Scientist: The target is the IrrE N-terminal-like domain-containing protein from unclassified Krylovirinae.

Target sequence: MSKKVIAHPYDVVVHLHTDRAKLARAAMHSRDAREELLDSLDGVAGVCCGRGAHVHIGVFVDGAVYRRQTLVHELVHACMEILGDAGVPVERSNNEALAYLLDNLYARLEGFL

Starting minibinder: MKRLVVELLEDNDDHTTVRARLIDEDDDGRERVLFTIYRSFPSSNKEALPRLVRFMRRLLRSQ

Structure prediction before any mutation:
């Protein structure tokens, strides 16, 4: 399964994949790079990778609770990359950009697990 | 100059999390991140890190 949503206002496309081969195909353009990425995902529970305006999240585990936990874990990585690229700091005194971004992405993506 | 940076963000007996980045640094020392990948795996999976490094090395050479 693969789904995508746009992370507003940052214009980053966040992709969710539950199939390792689909993630590798979406994240890489050449056959050699796809095969190497796919091989590297063997035995991996979760992944977050990105290039340019695209972030790819993989959740490759079974069990409803474990899948949701893995999605949250990878979304934290995705959010930090998105905010970092946008120059938006995440601080103890103010982390609302992270809270809203994570809330929004999780609400839009978790139903596809 | 292009370089591969690999960081062990969490590494305990049960779970390992790694971040790998391809970074392009210009003569002024400004960095541009070309690709980032985070990966989580059971620490018992001894092949996950070597395979990630192999992928990243080949990606670096193709730049």
């Amino acid at each position: 399964m693969s789904k995508k949503v746009i992370a507003h206002p940052y214009d980053v496309v966040v992709h969710l994949h539950t199939d390792r081969a689909k993630l590798a195909r979406a994240a890489m353009h050449s056959r050699d790079a796809r095969e190497e990425l796919l091989d590297s995902l063997d035995g991996v529970a979760g992944v977050c990778c990105g290039r340019g305006a695209h972030v790819h999240i993989g959740v490759f585990v079974d069990g409803a609770v474990y899948r949701r936990q893995t999605l949250v874990h990878e979304l934290v990585h995705a959010c930090m990359e998105i905010l970092g690229d946008a120059g938006v700091p995440v601080e103890r005194s103010n982390n609302e950009a992270l809270a809203y971004l994570l809330d929004n992405l999780y609400a839009r993506l978790e139903g596809f697990l | 100059m292009k370089r591969l940076v690999v960081e062990l963000l969490e590494d305990n007996d049960d779970h390992t999390t790694v971040r790998a980045r391809l970074i392009d640094e210009d003569d002024d020392g400004r960095e541009r991140v070309l690709f980032t990948i985070y990966r989580s795996f059971p620490s018992s999976n001894k092949e996950a890190l070597p395979r990630l490094v192999r992928f990243m090395r080949r990606l670096l050479r193709s730049q």

All structures and binding outcomes here are computed predictions, not measurements.

What happens with isoleucine in place of the binder's Phe35 and tyrosine in place of Gln63?

Colleague: The pair is predicted to be tolerated, with no real gain, so the starting design remains the running best. Phe35, on the binder's third strand, rests against the target's Met28, Cys49, Gly50 and Arg51. The smaller isoleucine keeps Cys49 and Arg51, which may be enough. Position 63 only grazes the target either way.

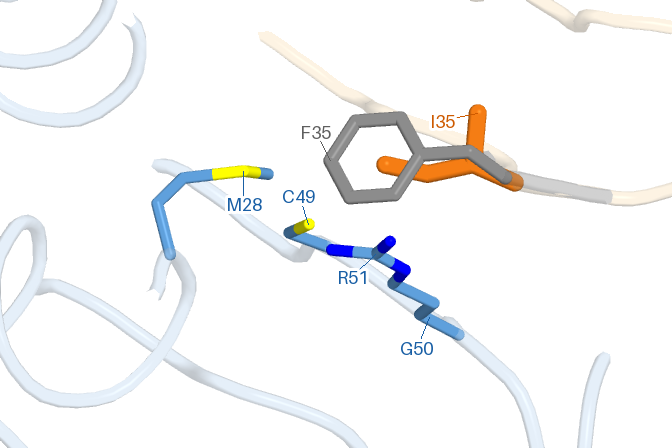
Isoleucine in place of Phe35 near the target's Met28, Cys49, Gly50 and Arg51, with the old side chain gray, the new one orange and target residues blue. Throughout, dashed lines are the polar contacts of just the one model drawn; the description keeps to bonds found in a majority of the models.

Scientist: How about leucine in place of Ile37, glycine in place of Pro42 and aspartate in place of Leu59?

Colleague: Predicted binding is far weaker, and the variant is dropped. Binder Ile37 normally meets the target's Val47 and Cys49, while Pro42 and Leu59 are peripheral. The variant has no reliable modelled position on the target, so its contacts can't explain the loss. Leucine suits a strand less well, glycine adds flexibility and aspartate puts charge near target Met28; any could contribute.

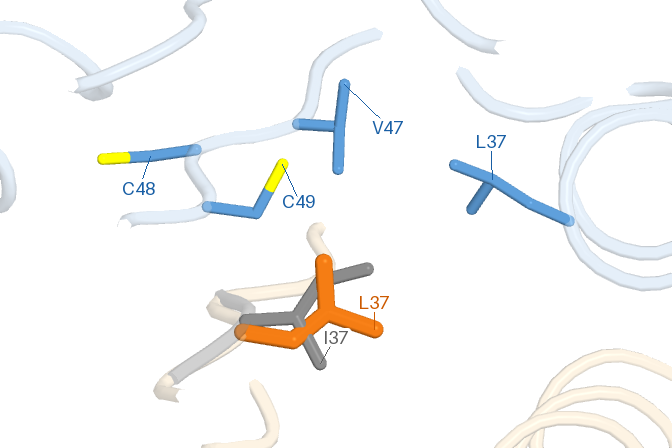
Leucine in place of Ile37, with the target's Leu37, Val47, Cys48 and Cys49.

Scientist: And valine in place of Tyr38, histidine in place of Ser40 and asparagine in place of Arg54?

Colleague: That variant is predicted to bind worse and is set aside. Binder Tyr38 lies against the target's Cys48, His77 and Glu81, hydrogen-bonding to the glutamate. Valine keeps the backbone bond to Cys48, but its side chain reaches only His77. Histidine trades binder Ser40's hydrogen bond with target His73 for simple contact, and position 54 loses a faint touch on target Asp39. The cost may be shared.

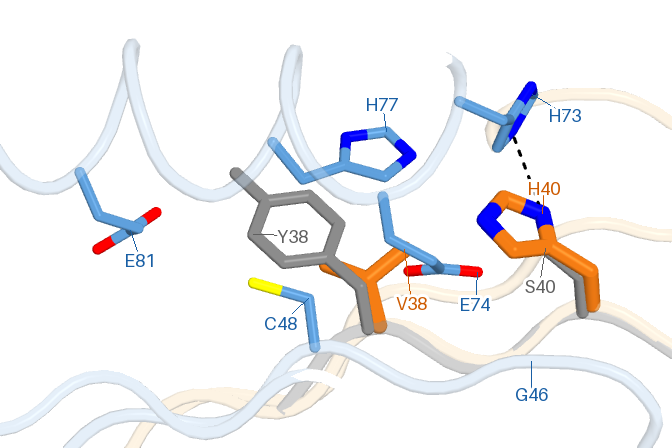
Valine in place of Tyr38 and histidine in place of Ser40, near the target's Cys48, His73, His77 and Glu81.

Scientist: What about arginine in place of Pro42 and glutamate in place of Arg57?

Colleague: Predicted binding is stronger, and this becomes the running best. Pro42, at the end of the third strand, hardly reaches target Gly43, whereas the long arginine lies against the target's Ala45 and Tyr66. Binder Phe41 also gains contact with target Gly43 and Val44. Position 57 has no steady contact before or after, so arginine is the likelier contributor, though it isn't isolated.

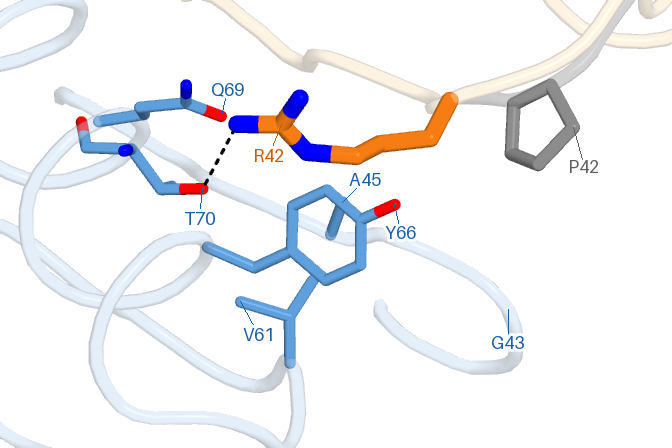
Arginine in place of Pro42, with the target's Gly43, Ala45 and Tyr66.

Scientist: Suppose we put leucine in place of Arg39, lysine in place of Arg51 and valine in place of Leu59?

Colleague: Together they are predicted to be advantageous, and all are carried forward. Binder Leu39 gives up arginine's hydrogen bond to target Ser40 but sits against the target's Val44 and Val47, a natural setting for a nonpolar side chain. On the binder's helix, Arg51 hydrogen-bonded to the backbone of target Asp39; lysine forms a salt bridge with that residue and also contacts target Ser40. Val59 largely withdraws from target Met28. The gain belongs to the set.

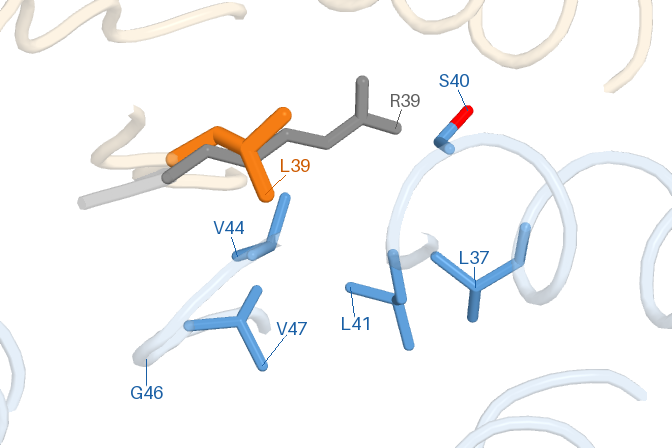
Leucine in place of Arg39, beside the target's Ser40, Val44 and Val47.

Scientist: What does valine in place of Leu52 do, with tyrosine in place of Phe55?

Colleague: It weakens predicted binding, so neither is kept. Binder Phe55 reaches from the helix to the target's Met28, Glu36 and Leu37, and tyrosine retains only Glu36. Position 52 loses a marginal contact, and binder Lys51 loses its salt bridge. The added hydroxyl may be unwelcome in this partly nonpolar spot.

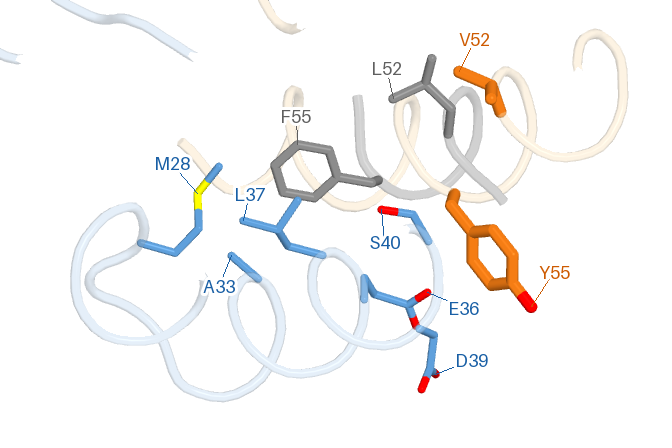
Tyrosine in place of Phe55 and valine in place of Leu52, near the target's Met28, Glu36, Leu37 and Ser40.

Scientist: And glycine in place of Tyr38 with methionine in place of Phe55?

Colleague: This variant is predicted to bind far worse and is discarded. Glycine preserves the backbone bond to target Cys48 but has no side chain to cover His77 or Glu81, and it tends to destabilize strands. Methionine still meets the target's Glu36 and Leu37 but misses Met28. Losing both rings at once plausibly explains the size of the drop.

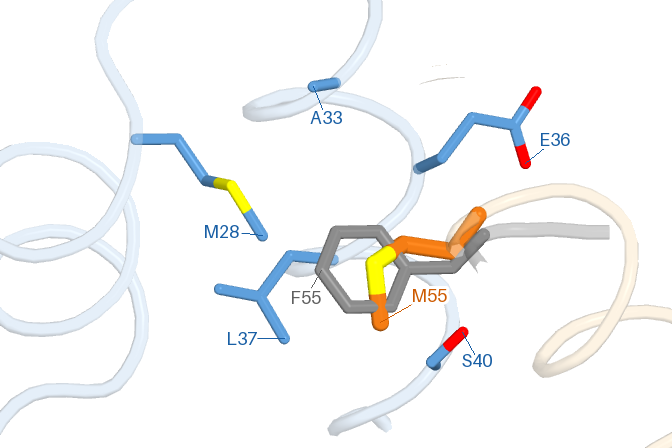
Methionine in place of Phe55, with the target's Met28, Glu36 and Leu37.

Scientist: What if tyrosine in place of Phe55 comes with glycine in place of Arg21?

Colleague: Predicted binding is weaker, and the running best stands. Here tyrosine keeps phenylalanine's partners, so lost contact at 55 isn't the explanation. Glycine removes binder Arg21's salt bridge with target Glu81, although binder Arg19 takes it over. A buried hydroxyl or a floppier second strand could be responsible, but the contacts don't settle it.

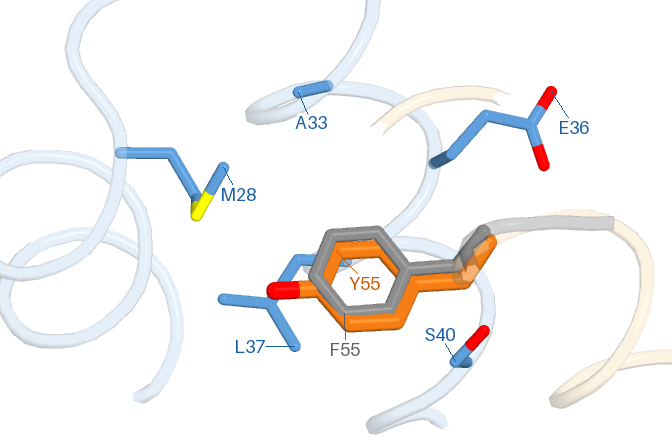
Tyrosine in place of Phe55, among the target's Met28, Glu36 and Leu37.

Scientist: How does the binder fare with lysine in place of Arg21, valine in place of Lys51 and isoleucine in place of Leu52?

Colleague: Predicted binding is essentially unchanged, and they aren't adopted. Lys21 only brushes target Glu81, Val51 keeps contact with target Ser40 but loses the Asp39 salt bridge, and Ile52 has no steady partner. The binder's own Ser40 gains bonds to the target's Ala45 and Glu74, perhaps compensating. Neither salt bridge looks indispensable.

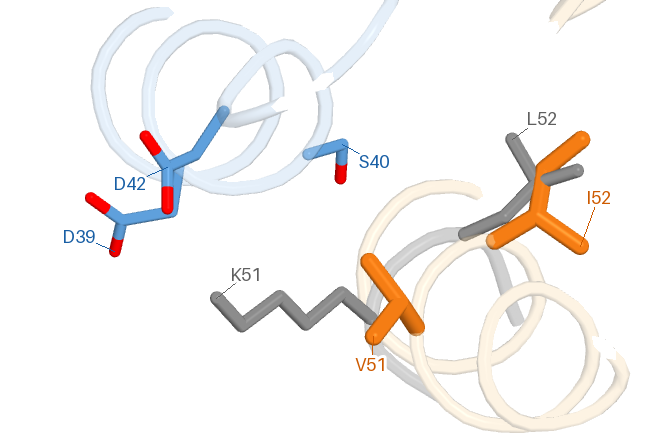
Valine in place of Lys51 and isoleucine in place of Leu52, near the target's Asp39, Ser40 and Asp42.

Scientist: What about threonine in place of Asn45, tyrosine in place of Lys51 and leucine in place of Gln63?

Colleague: The combination is predicted to be very damaging and is left behind. Tyr51 contacts the target's Asp42 and Gly43 instead of Asp39 and Ser40, while binder Phe55 loses target Met28 and Glu36. Loop positions 45 and 63 lose only faint contacts. Since the variant with valine at 51 held up, I suspect the bulky ring displaces the helix, more than the missing charge matters.

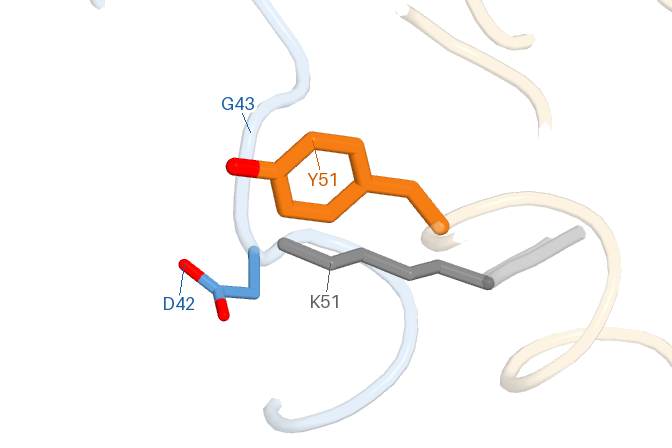
Tyrosine in place of Lys51 near the target's Asp42 and Gly43, with the old binder laid onto the new pose.

Scientist: And phenylalanine in place of Ile37 with threonine in place of Ser40?

Colleague: The model predicts weaker binding, so both are dropped. Phenylalanine keeps the target's Val47 and Cys49 and adds target Leu37, but extra contact needn't mean a better fit. Threonine loses binder Ser40's hydrogen bond to target His73. Either that loss or crowding by the ring could account for it.

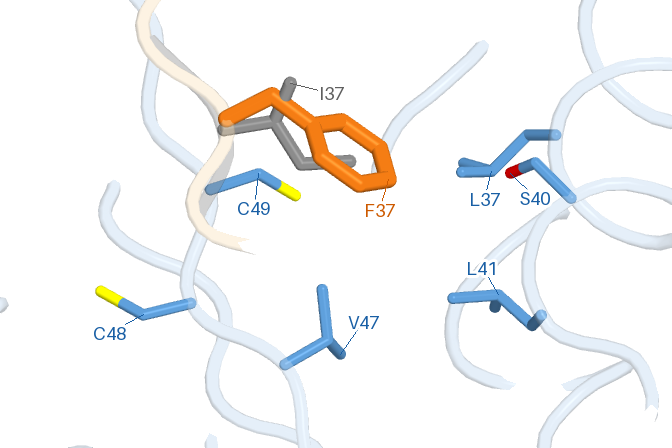
Phenylalanine in place of Ile37, with the target's Leu37, Val47 and Cys49.

Scientist: What follows from valine in place of Thr36, methionine in place of Leu39 and arginine in place of Lys51?

Colleague: No clear change in predicted binding, and the running best stays. Valine, shaped like threonine, keeps the backbone bond to target Gly50 and the contact with Glu81. Methionine still covers the target's Val44 and Val47, adding Ser40 and Leu41. Arginine moves the salt bridge from target Asp39 to Asp42. Each seems to do much the same job as its predecessor.

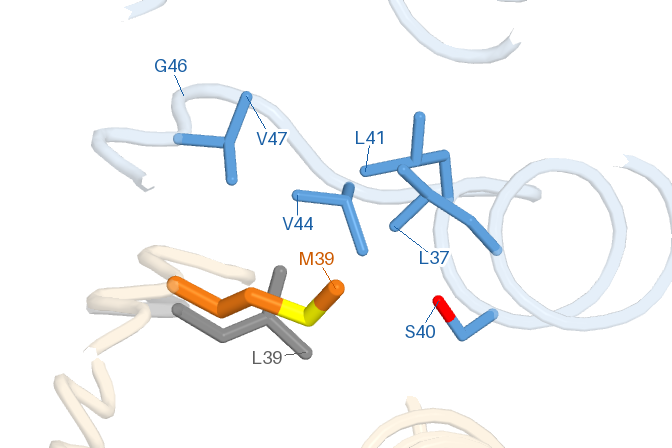
Methionine in place of Leu39, near the target's Ser40, Leu41, Val44 and Val47.

Scientist: How about threonine in place of Leu34 and leucine in place of Tyr38?

Colleague: They are predicted to be tolerated, but aren't carried forward. Position 34 skims the target around Gly50 either way. Leucine keeps the backbone bond to target Cys48 and the contact with His77, while losing Glu81. So tyrosine's hydrogen bond appears dispensable. Valine made similar contacts in a weaker variant, which suggests that leucine's extra bulk helps or that valine's companion mutations were costly.

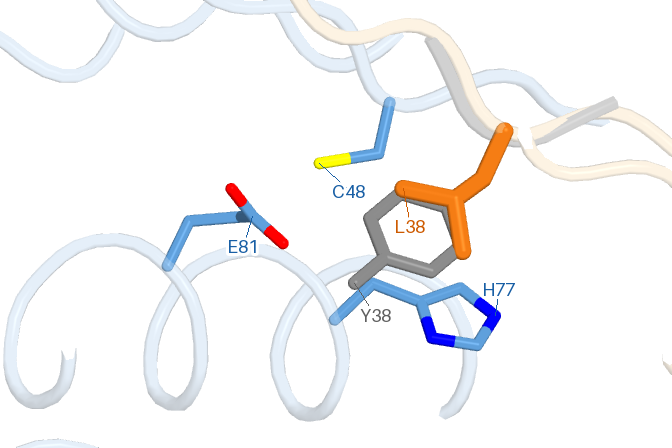
Leucine in place of Tyr38, with the target's Cys48, His77 and Glu81.

Scientist: And isoleucine in place of Leu4 with aspartate in place of Ser62?

Colleague: This variant is predicted to bind better and becomes the running best. Ser62, at the end of the binder's helix, had no steady partner, while aspartate hydrogen-bonds to target Ser30. That may secure the helix tip. Position 4 stays off the interface, though an effect on the binder's fold can't be excluded.

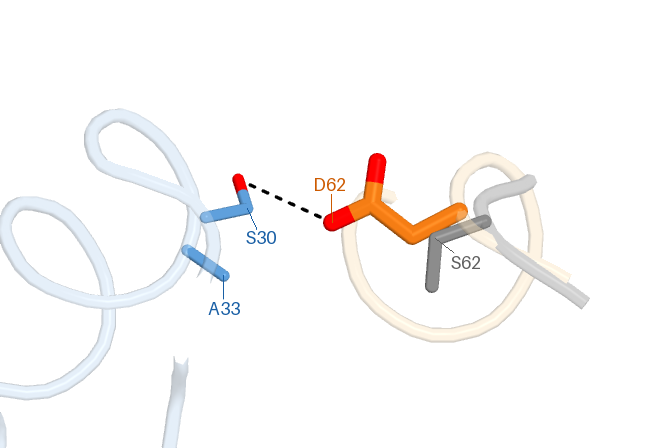
Aspartate in place of Ser62, near the target's Ser30 and Ala33.

Scientist: What happens with tryptophan in place of Ile37 and asparagine in place of Arg54?

Colleague: Predicted binding is much weaker, and neither is retained. Like phenylalanine, tryptophan adds target Leu37 to Val47 and Cys49. However, binder Asp62 loses its bond to target Ser30, and binder Lys51 its bond to target Ser40. Position 54 only grazes target Glu36 before and after, so I suspect the large ring wedges the helix away.

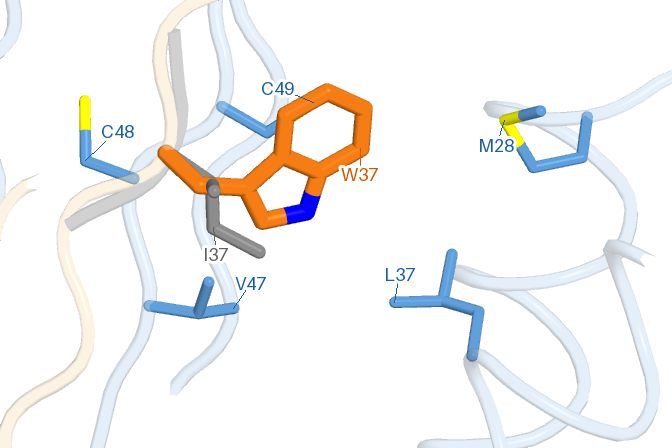
Tryptophan in place of Ile37, among the target's Met28, Leu37, Val47 and Cys49.

Scientist: What about serine in place of Phe35, methionine in place of Leu52 and methionine in place of Arg58?

Colleague: They are predicted to be damaging, so the running best holds. Serine hydrogen-bonds to the backbone of target Gly50 but gives up Phe35's coverage of Met28, Cys49 and Arg51. Met58 stays against the target's Asp32, Ala33 and Glu36 without arginine's salt bridges, and position 52 remains marginal. The variant with isoleucine at 35 held up, so losing nonpolar bulk there is a plausible cause.

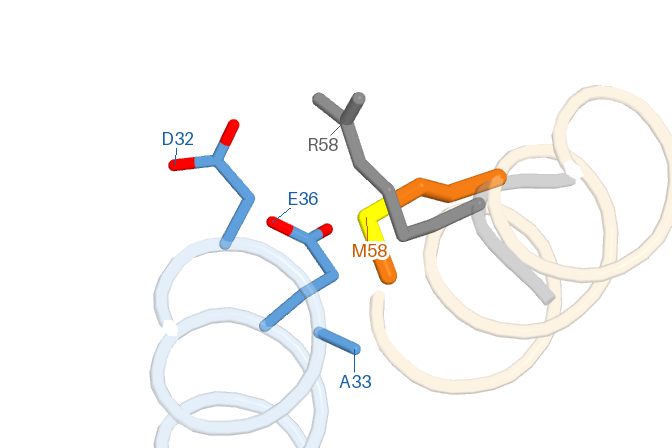
Methionine in place of Arg58, with the target's Asp32, Ala33 and Glu36.

Scientist: And isoleucine in place of Val6, phenylalanine in place of Thr36 and glutamine in place of Arg58?

Colleague: Predicted binding is stronger, making this the running best. Phe36 keeps threonine's backbone bond to target Gly50 and its contact with Glu81, and spreads over the target's Cys48, Cys49 and Val55. Gln58 stays beside target Asp32 and Ala33 without salt bridges, while binder Arg54 pairs with target Glu36 and binder Arg19 with Glu81. Position 6 is off the interface. The ring's coverage of nonpolar surface is the likeliest benefit, though it isn't isolated.

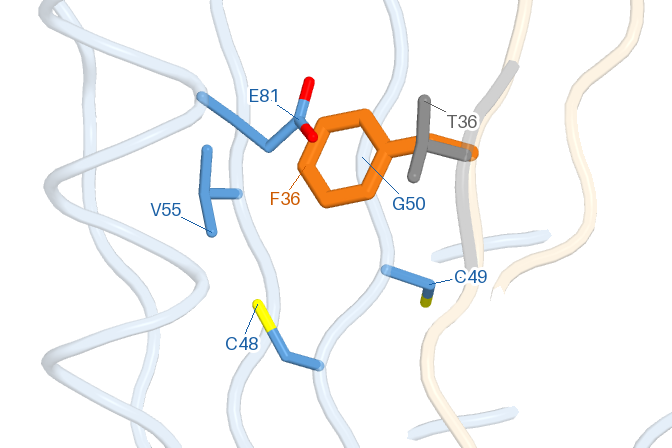
Phenylalanine in place of Thr36, with the target's Cys48, Cys49, Gly50, Val55 and Glu81.

Scientist: What about glutamate in place of Asp24 and glycine in place of Ser43?

Colleague: The pair is predicted to be neutral and isn't kept. Neither binder position has steady target contact before or after. Binder Ser40 gains backbone bonds to the target's Ala45 and Gly46, while binder Arg19 loses its salt bridge, with no evident net effect.

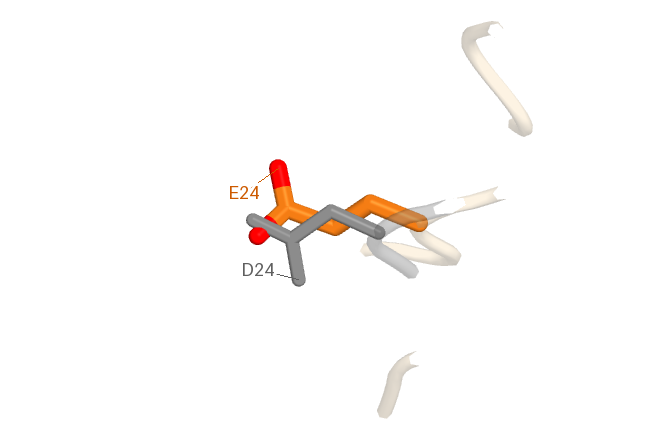
Glutamate in place of Asp24, with no target residue close enough to be drawn.

Scientist: Which design is best overall?

Colleague: The variant that introduced Ile6, Phe36 and Gln58. It also carries Ile4, Leu39, Arg42, Lys51, Glu57, Val59 and Asp62, has a confidently modelled interface, and is predicted to bind far better than the start.

Its sequence: MKRIVIELLEDNDDHTTVRARLIDEDDDGRERVLFFIYLSFRSSNKEALPKLVRFMEQVLRDQ

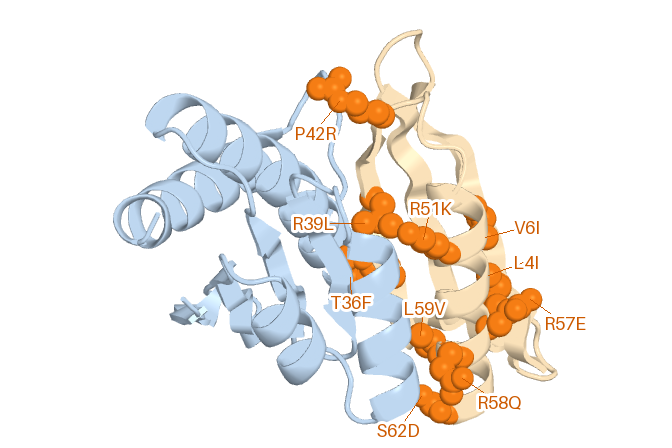
The whole final complex, with the target pale blue, the binder pale orange and side chains that differ from the start as orange spheres.

Scientist: So what does this target want from a binder?

Colleague: The predictions favor a strand that pairs with the target's backbone at Cys48 and Gly50 and carries nonpolar side chains. On the binder, that means phenylalanine or isoleucine at 35, phenylalanine at 36, isoleucine at 37, tyrosine or leucine at 38, and leucine or methionine at 39. On the helix, they favor Phe55 against the target's Met28 and Leu37, Asp62 toward target Ser30, and basic residues at 51 and 54 facing the target's Glu36 and Asp39, although individual salt bridges seem replaceable.

They disfavor aromatic rings at binder positions 37 and 51, very small residues at 35 and 38, and replacing Phe55 or Ser40. Because the mutations always came in groups, these preferences remain inferences.